Researcher: The target is a YlxR family protein from a Chloroflexota bacterium.

Target sequence: MDKAAPKGAGPPHKHIPLRRCVSCGQRSPQRELVRIVRSPGGEVSVDLGRKKLPGRGAYLCRSPECWERAIKKDRLSFALKANVSPEDRQRLQEFALGQLAQAH

Starting binder: QQHQQHQGEEREQRMIVKLLILYFKNIVKRIRGGKKSKRERRRILRSFIIIAKRAEKRVKGKHKKIVKKYIKKAKKILKNN

Structure prediction before any mutation:
Amino acid sequence: MDKAAPKGAGPPHKHIPLRRCVSCGQRSPQRELVRIVRSPGGEVSVDLGRKKLPGRGAYLCRSPECWERAIKKDRLSFALKANVSPEDRQRLQEFALGQLAQAH
Amino acid sequence: QQHQQHQGEEREQRMIVKLLILYFKNIVKRIRGGKKSKRERRRILRSFIIIAKRAEKRVKGKHKKIVKKYIKKAKKILKNN
Repeated sequence: MDKAAPKGAGPPHKHIPLRRCVSCGQRSPQRELVRIVRSPGGEVSVDLGRKKLPGRGAYLCRSPECWERAIKKDRLSFALKANVSPEDRQRLQEFALGQLAQAH
Repeated sequence: QQHQQHQGEEREQRMIVKLLILYFKNIVKRIRGGKKSKRERRRILRSFIIIAKRAEKRVKGKHKKIVKKYIKKAKKILKNN
């Protein structure tokens, strides 16, 4: 039984959506995860949350281990059903390194 | 606890180095792909160096030595382009 008692189990029903990290498989409230989105033009980028971007999304924990695994093993291509170009990969790598010094 | 905090810092530093190495490998692939101008290759290398210098400030000891090594590698490639 890999399901620990959920800490975020508050009042039922109208909760923040849970999403699964593509790297570790853990379910977390969506706002605790980083959304990676494929734009309609096919570009893959980090959704910074300032505007709602349509398109297929994938989610990652902020954990550096999850980012390293996702980038190294290219788990994002499967989740986004799109090739992650070297340009897209650089963008993701720069974000991952940048967030290691900040806990938000 | 002091010990948990030190272990967390060491783990974070290892991950910074691992992510930086992955980043460097991707940079080399982009430059060696043969489709970028000299100006674009130089821009890519300079962006890496900026990020790597930030990483250098966040790490100590052997991790810092590794990061400095990759900065030196990137600067050497930049000089040769």

Modeller: Every structure and outcome here is a prediction, with no measured affinity behind it.

Researcher: The first round makes L19M, L20E and I44M. On the binder's first helix, Leu19 packs against target Glu68, Ala96 and Leu97, and Leu20 grazes Leu97. Ile44, on the second, brushes target Gln90. What happens?

Modeller: The predicted effect is strongly negative, and no reliable pose emerges. A charge beside the target's oily Leu97 may be costly, but the three changes can't be separated.

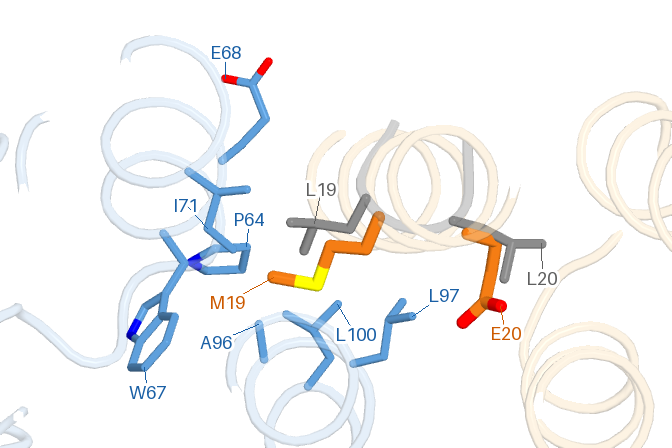
L19M and L20E laid onto the earlier pose near target Glu68 and Leu97, with old side chains gray, new ones orange and target residues blue. These views use one predicted model apiece and draw its polar contacts as dashes; the discussion ignores those that don't recur across predictions.

Researcher: What about R58V? Arg58, on the second helix, rests against target Ala101.

Modeller: It comes out about level, so the starting design remains the baseline. Valine also meets Ala101, suggesting a small nonpolar group suffices for that contact.

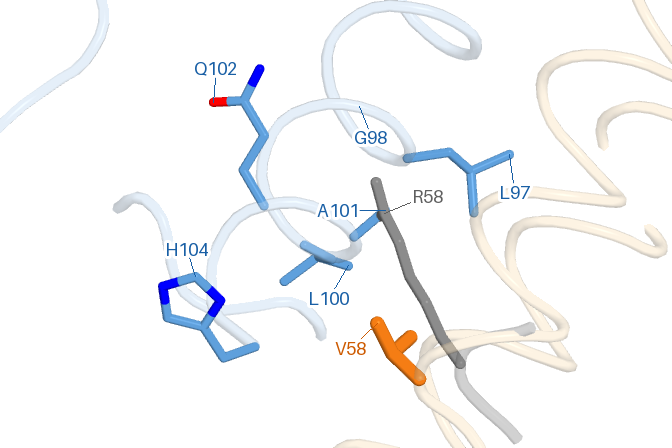
R58V beside target Leu100, Ala101 and His104.

Researcher: And E12I? Glu12, early in the first helix, just reaches target Leu100.

Modeller: That outperforms in silico and becomes the baseline. Ile12 only skims target Leu100 and His104, while binder Leu20 now packs on Leu97 and Arg58 hydrogen-bonds to the target's Ala103 backbone. Isoleucine may suit this nonpolar edge better than an acid, though its own contacts explain little.

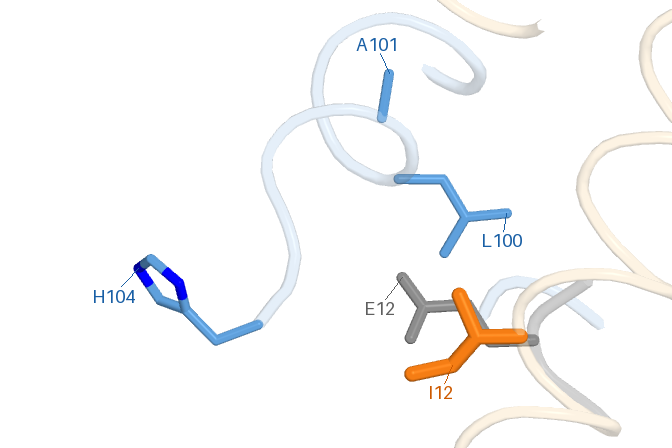
E12I near target Leu100 and His104.

Researcher: Next come L20M, N26Q and R58I. Leu20 and Arg58 hold the contacts just described. Asn26, on the first helix, lies against target Pro86, Arg89 and Gln93, hydrogen-bonding to Gln93 and the Pro86 backbone.

Modeller: Together they are expected to hurt badly, and the binder's placement becomes uncertain. Glutamine may be too long for those bonds, and isoleucine's side chain can't form Arg58's, but neither is tested alone.

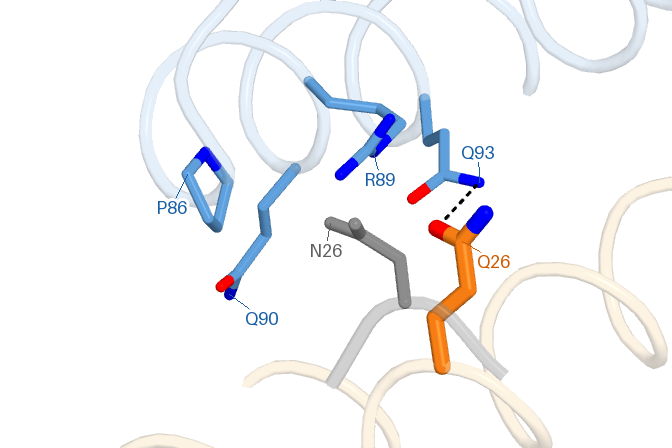
N26Q among target Pro86, Arg89 and Gln93.

Researcher: How about I16Y, R30T and S47R? On the first helix, Ile16 packs on target Leu100, while Arg30 contacts Pro86, salt-bridges Glu87 and hydrogen-bonds to Gln90. Ser47, on the second, grazes target Gln90 and Glu94.

Modeller: The predicted effect is positive, and all three join the baseline. Tyr16 spreads across target Leu97, Leu100 and Ala101, Arg47 salt-bridges Glu94, and Arg58 adds a bond to the Ala101 backbone. Thr30 keeps only a faint touch on Pro86. Broader nonpolar cover and the new charge pair plausibly outweigh that loss.

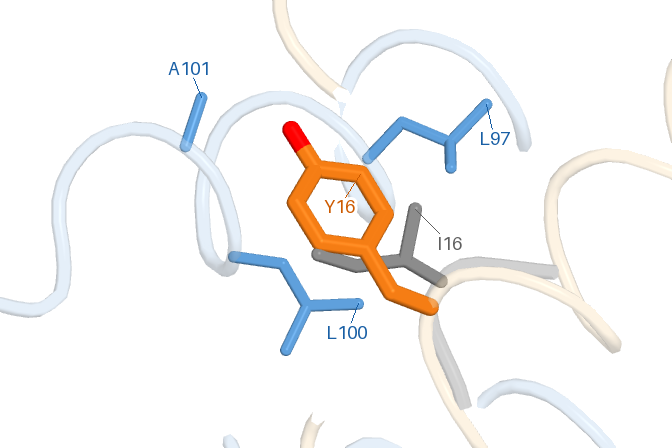
I16Y against target Leu97, Leu100 and Ala101.

Researcher: Now L20W, L22H and N26Q, all on the first helix. Leu20 meets target Leu97, Leu22 meets Ile71, and Asn26 bonds to Gln93.

Modeller: This underperforms heavily in silico, without a dependable pose. Tryptophan could crowd the interface, and histidine is a polar partner for Ile71. As in the fourth round, Leu20 and Asn26 change together, so the cause stays open.

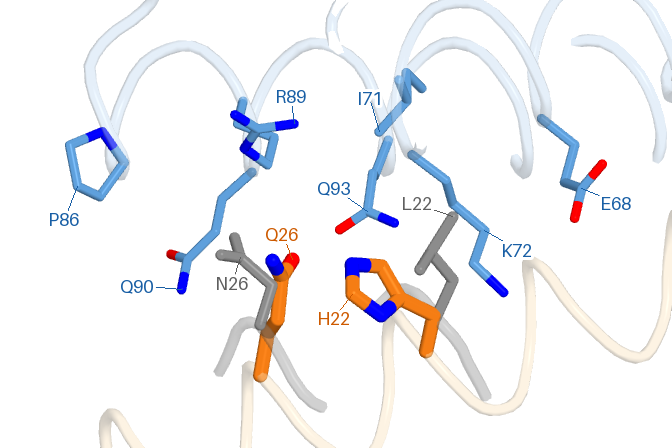
L22H and N26Q near target Ile71 and Gln93.

Researcher: What of R11Y, L22F and R58D? Arg11, on the first helix, salt-bridges target Glu65. Leu22 packs on Ile71, and Arg58 bonds to the Ala101 and Ala103 backbone.

Modeller: The predicted effect is sharply negative. Tyr11 offers Glu65 only a hydrogen bond, Phe22 contacts target Ile71 and Lys72, and Asp58 hardly reaches Ala101 and His104. Losing both arginines' interactions probably contributes.

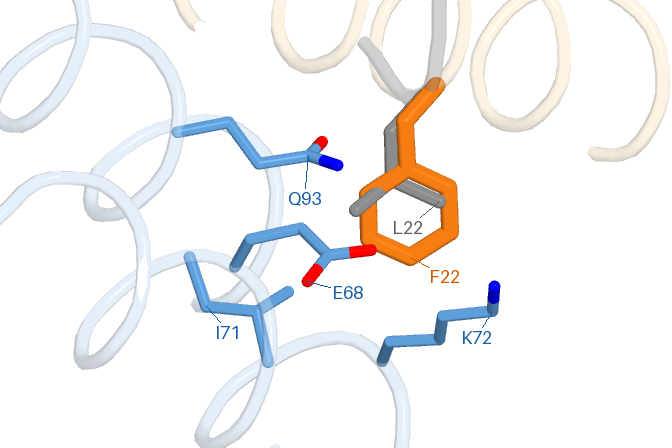
L22F beside target Ile71 and Lys72.

Researcher: And R58H alone, at that same backbone-bonding position?

Modeller: It is expected to hurt. His58 merely brushes target Ala101 and His104, and binder Leu20 slips off Leu97. Histidine probably lacks the reach for those bonds. Valine's neutral result came in a design where Arg58 wasn't yet making them.

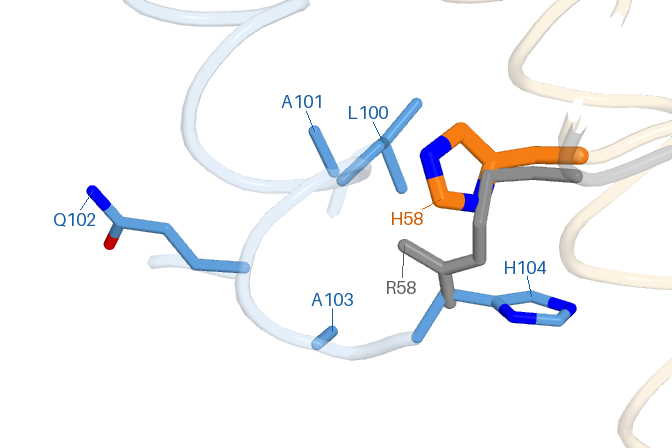
R58H near target Ala101, Ala103 and His104.

Researcher: Take L19M, L20F and R58Y. Leu19 now touches target Pro64, Glu68 and Leu97, Leu20 touches Leu97, and Arg58 has its backbone bonds.

Modeller: The set underperforms in silico. Met19 keeps only Glu68, Phe20 scarcely meets Leu97, and Tyr58 rests on Ala101 without the bonds. Binder Ile51 also leaves Leu97, so thinner packing around that target residue is a likely factor.

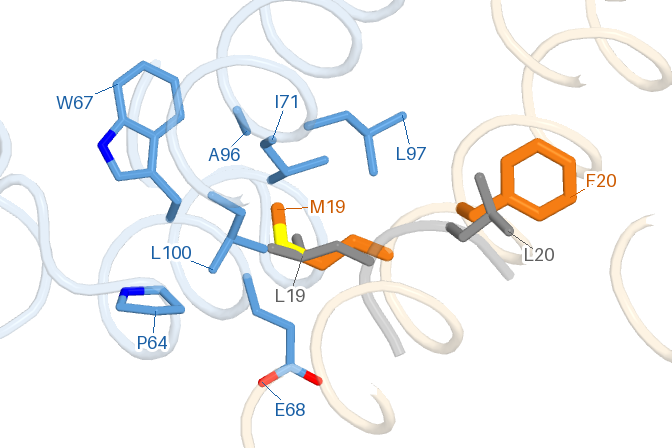
L19M and L20F around target Pro64, Glu68 and Leu97.

Researcher: What does M15E do? Met15, on the first helix, lies across target Pro64, Glu65 and Glu68.

Modeller: It is expected to hurt a great deal. Glu15 still touches Pro64 and Glu65, but brings its negative charge close to Glu68. Repulsion likely spoils a site that neutral methionine covers comfortably.

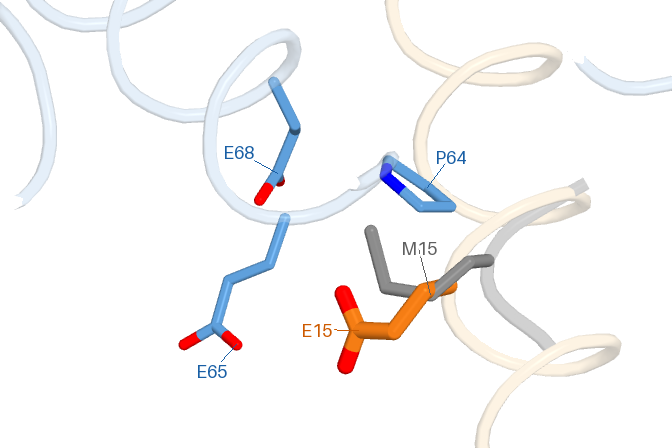
M15E facing target Pro64, Glu65 and Glu68.

Researcher: Then Q7K, I44L and R47K? Gln7 sits in a binder loop with no lasting target contact, Ile44 grazes target Gln90, and Arg47 pairs with Glu94.

Modeller: The prediction hardly moves, and the baseline stands. Lys7 stays free, Leu44 still grazes Gln90, and Lys47 preserves the salt bridge, suggesting either positive side chain serves.

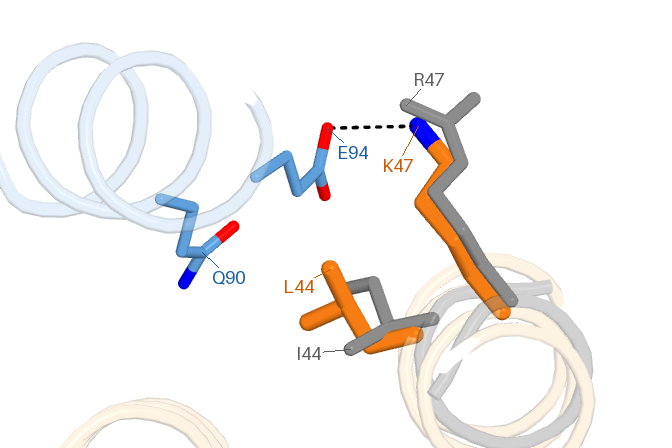
R47K and I44L beside target Glu94 and Gln90.

Researcher: How does K36P fare? Lys36, in the loop between the binder's helices, salt-bridges target Glu87.

Modeller: The predicted effect is neutral, so it isn't adopted. Proline makes no stable target contact, while binder Tyr23 picks up target Gln90. The bridge seems dispensable, perhaps because water competes for charges on a loop.

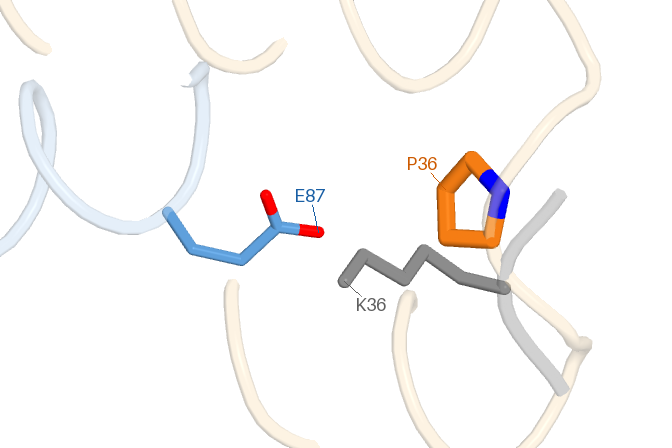
K36P near target Glu87.

Researcher: And I51F? Ile51, on the second helix, packs against target Glu94 and Leu97.

Modeller: It roughly ties with the baseline, which stays. Phe51 keeps both partners, while binder Leu19 shifts from target Pro64 toward Ala96 and Leu100, and Leu20 loses Leu97. The gains and losses appear to cancel.

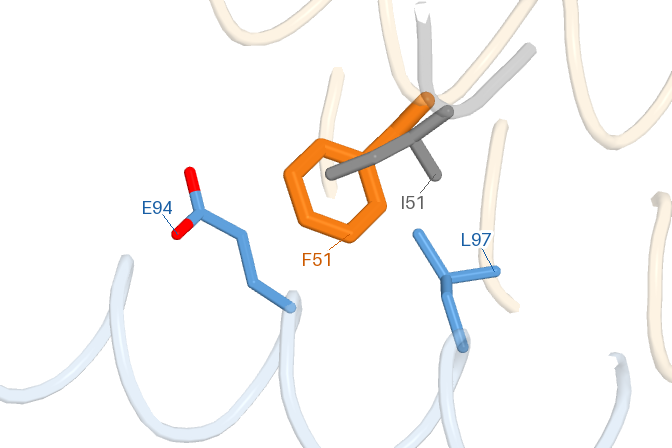
I51F against target Glu94 and Leu97.

Researcher: What about R11E, where Arg11 pairs with target Glu65?

Modeller: The predicted effect is negative. Glu11 puts like charges close together and no other contact shifts, which points to attraction turning into repulsion.

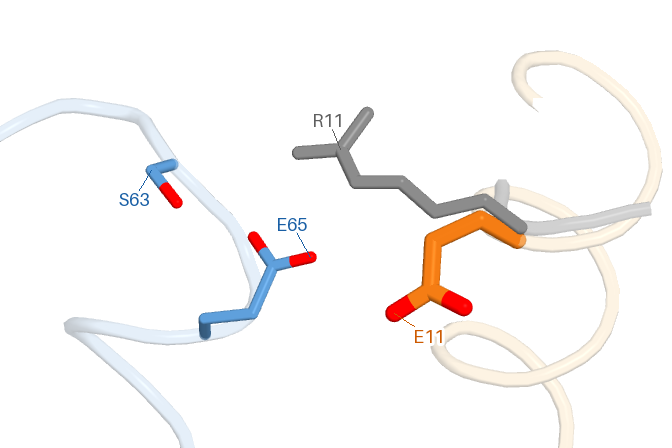
R11E near target Ser63 and Glu65.

Researcher: Consider I44V. Ile44 only skims target Gln90.

Modeller: No real difference is expected, and Ile44 stays. Val44 and binder Tyr23 both settle against Gln90, but packing on this polar residue apparently adds little.

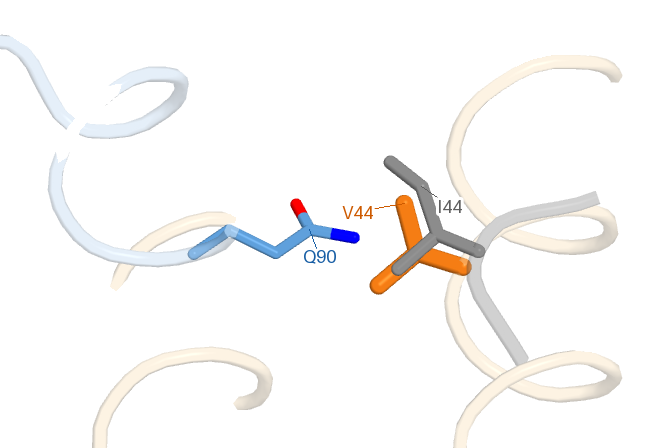
I44V beside target Gln90.

Researcher: Now I12A, L19Y and R58K. Ile12 grazes target Leu100, Leu19 meets Pro64, Glu68 and Leu97, and Arg58 bonds to the target backbone.

Modeller: They underperform by a wide margin in silico. Tyr19 adds target Trp67, Ala96 and Leu100, plus backbone hydrogen bonds to Pro64 and Glu68. Yet binder Met15 loses Glu65, Leu22 loses Ile71, and Ala12 and Lys58 make only glancing contacts. The ring may displace its neighbours, though the other changes could be responsible.

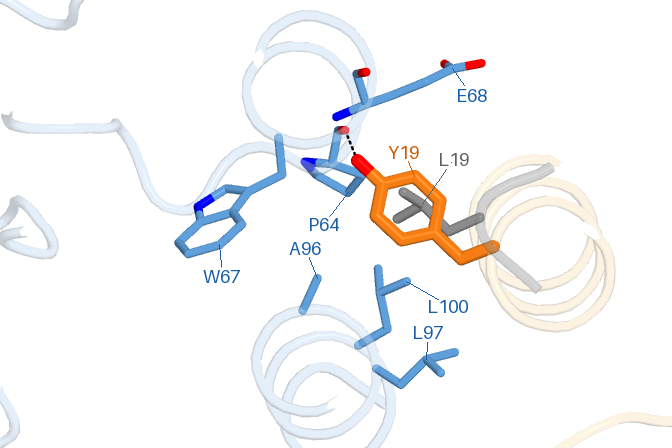
L19Y among target Pro64, Trp67, Glu68 and Leu97.

Researcher: What follows from Y16I, I31V and R47T? Tyr16 covers target Leu97, Leu100 and Ala101, Ile31 on the first helix has no regular target partner, and Arg47 bridges to Glu94.

Modeller: These are expected to hurt. Ile16 reaches only Leu100, Val31 stays clear of the target, and Thr47 barely meets Glu94. That suggests Tyr16, Arg47 or both underlie the fifth round's gain.

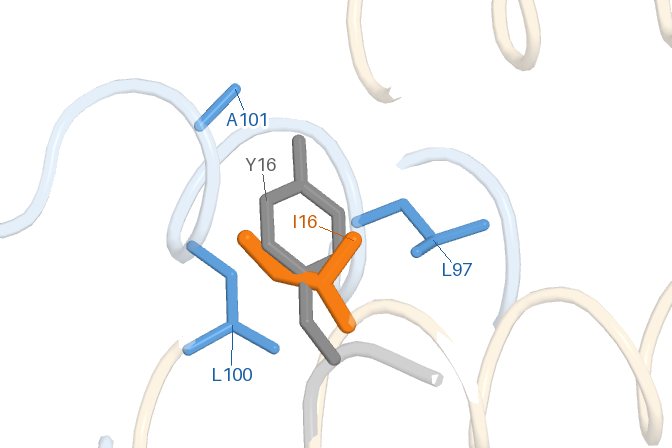
Y16I beside target Leu97, Leu100 and Ala101.

Researcher: And Y16I with I44L and R58Q? Tyr16 covers that same patch, Ile44 brushes target Gln90, and Arg58 has its backbone bonds.

Modeller: This underperforms in silico. Ile16 again holds only Leu100, Leu44 still brushes Gln90, and Gln58 touches Ala101 without bonding. Leu44 appeared in a neutral round, so positions 16 and 58 are the likelier causes.

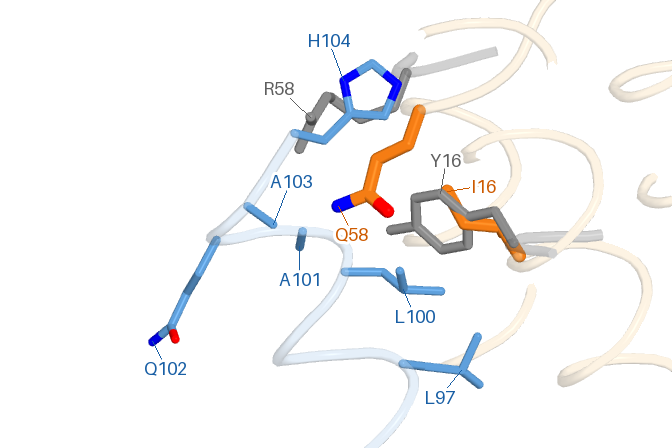
R58Q and Y16I near target Leu100, Ala101 and Ala103.

Researcher: Which design is best overall?

Modeller: The fifth round's, carrying E12I, I16Y, R30T and S47R. It far outperforms the start in silico, with a confidently predicted interface.

Final binder: QQHQQHQGEERIQRMYVKLLILYFKNIVKTIRGGKKSKRERRRILRRFIIIAKRAEKRVKGKHKKIVKKYIKKAKKILKNN

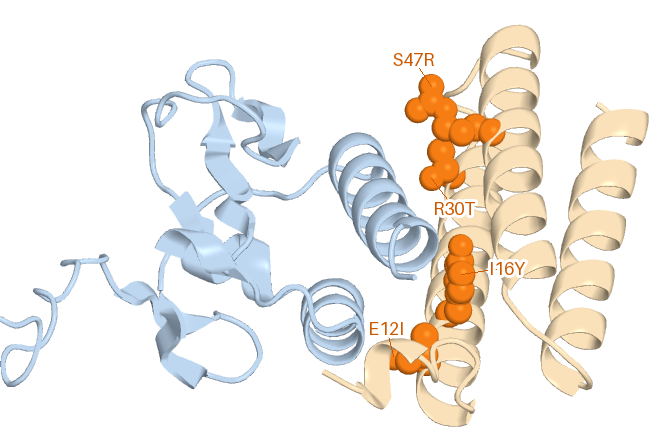
The final complex, with target pale blue, binder pale orange and side chains that differ from the start as orange spheres.

Researcher: So what does this target want from a binder?

Modeller: The predictions favor nonpolar cover over target Leu97, Leu100 and Ala101, supplied by binder Tyr16, Leu19, Leu20 and Ile51 or Phe51, with Ile12 at the edge. Binder Tyr23 also packs on Leu97 and bonds to Glu94, though it is never varied. Leu22 on target Ile71 and Asn26 on Gln93 look worth keeping, with evidence only from combined changes.

Around that core, they favor neutral Met15 over the target's acidic patch, Arg11 facing Glu65, arginine or lysine at 47 facing Glu94, and Arg58 reaching the backbone near the target's C-terminus. Binder positions 7, 36 and 44 appear tolerant. The predictions argue against acids at 11 and 15 and, less firmly, against replacing Leu19 or Leu20 or shrinking Tyr16.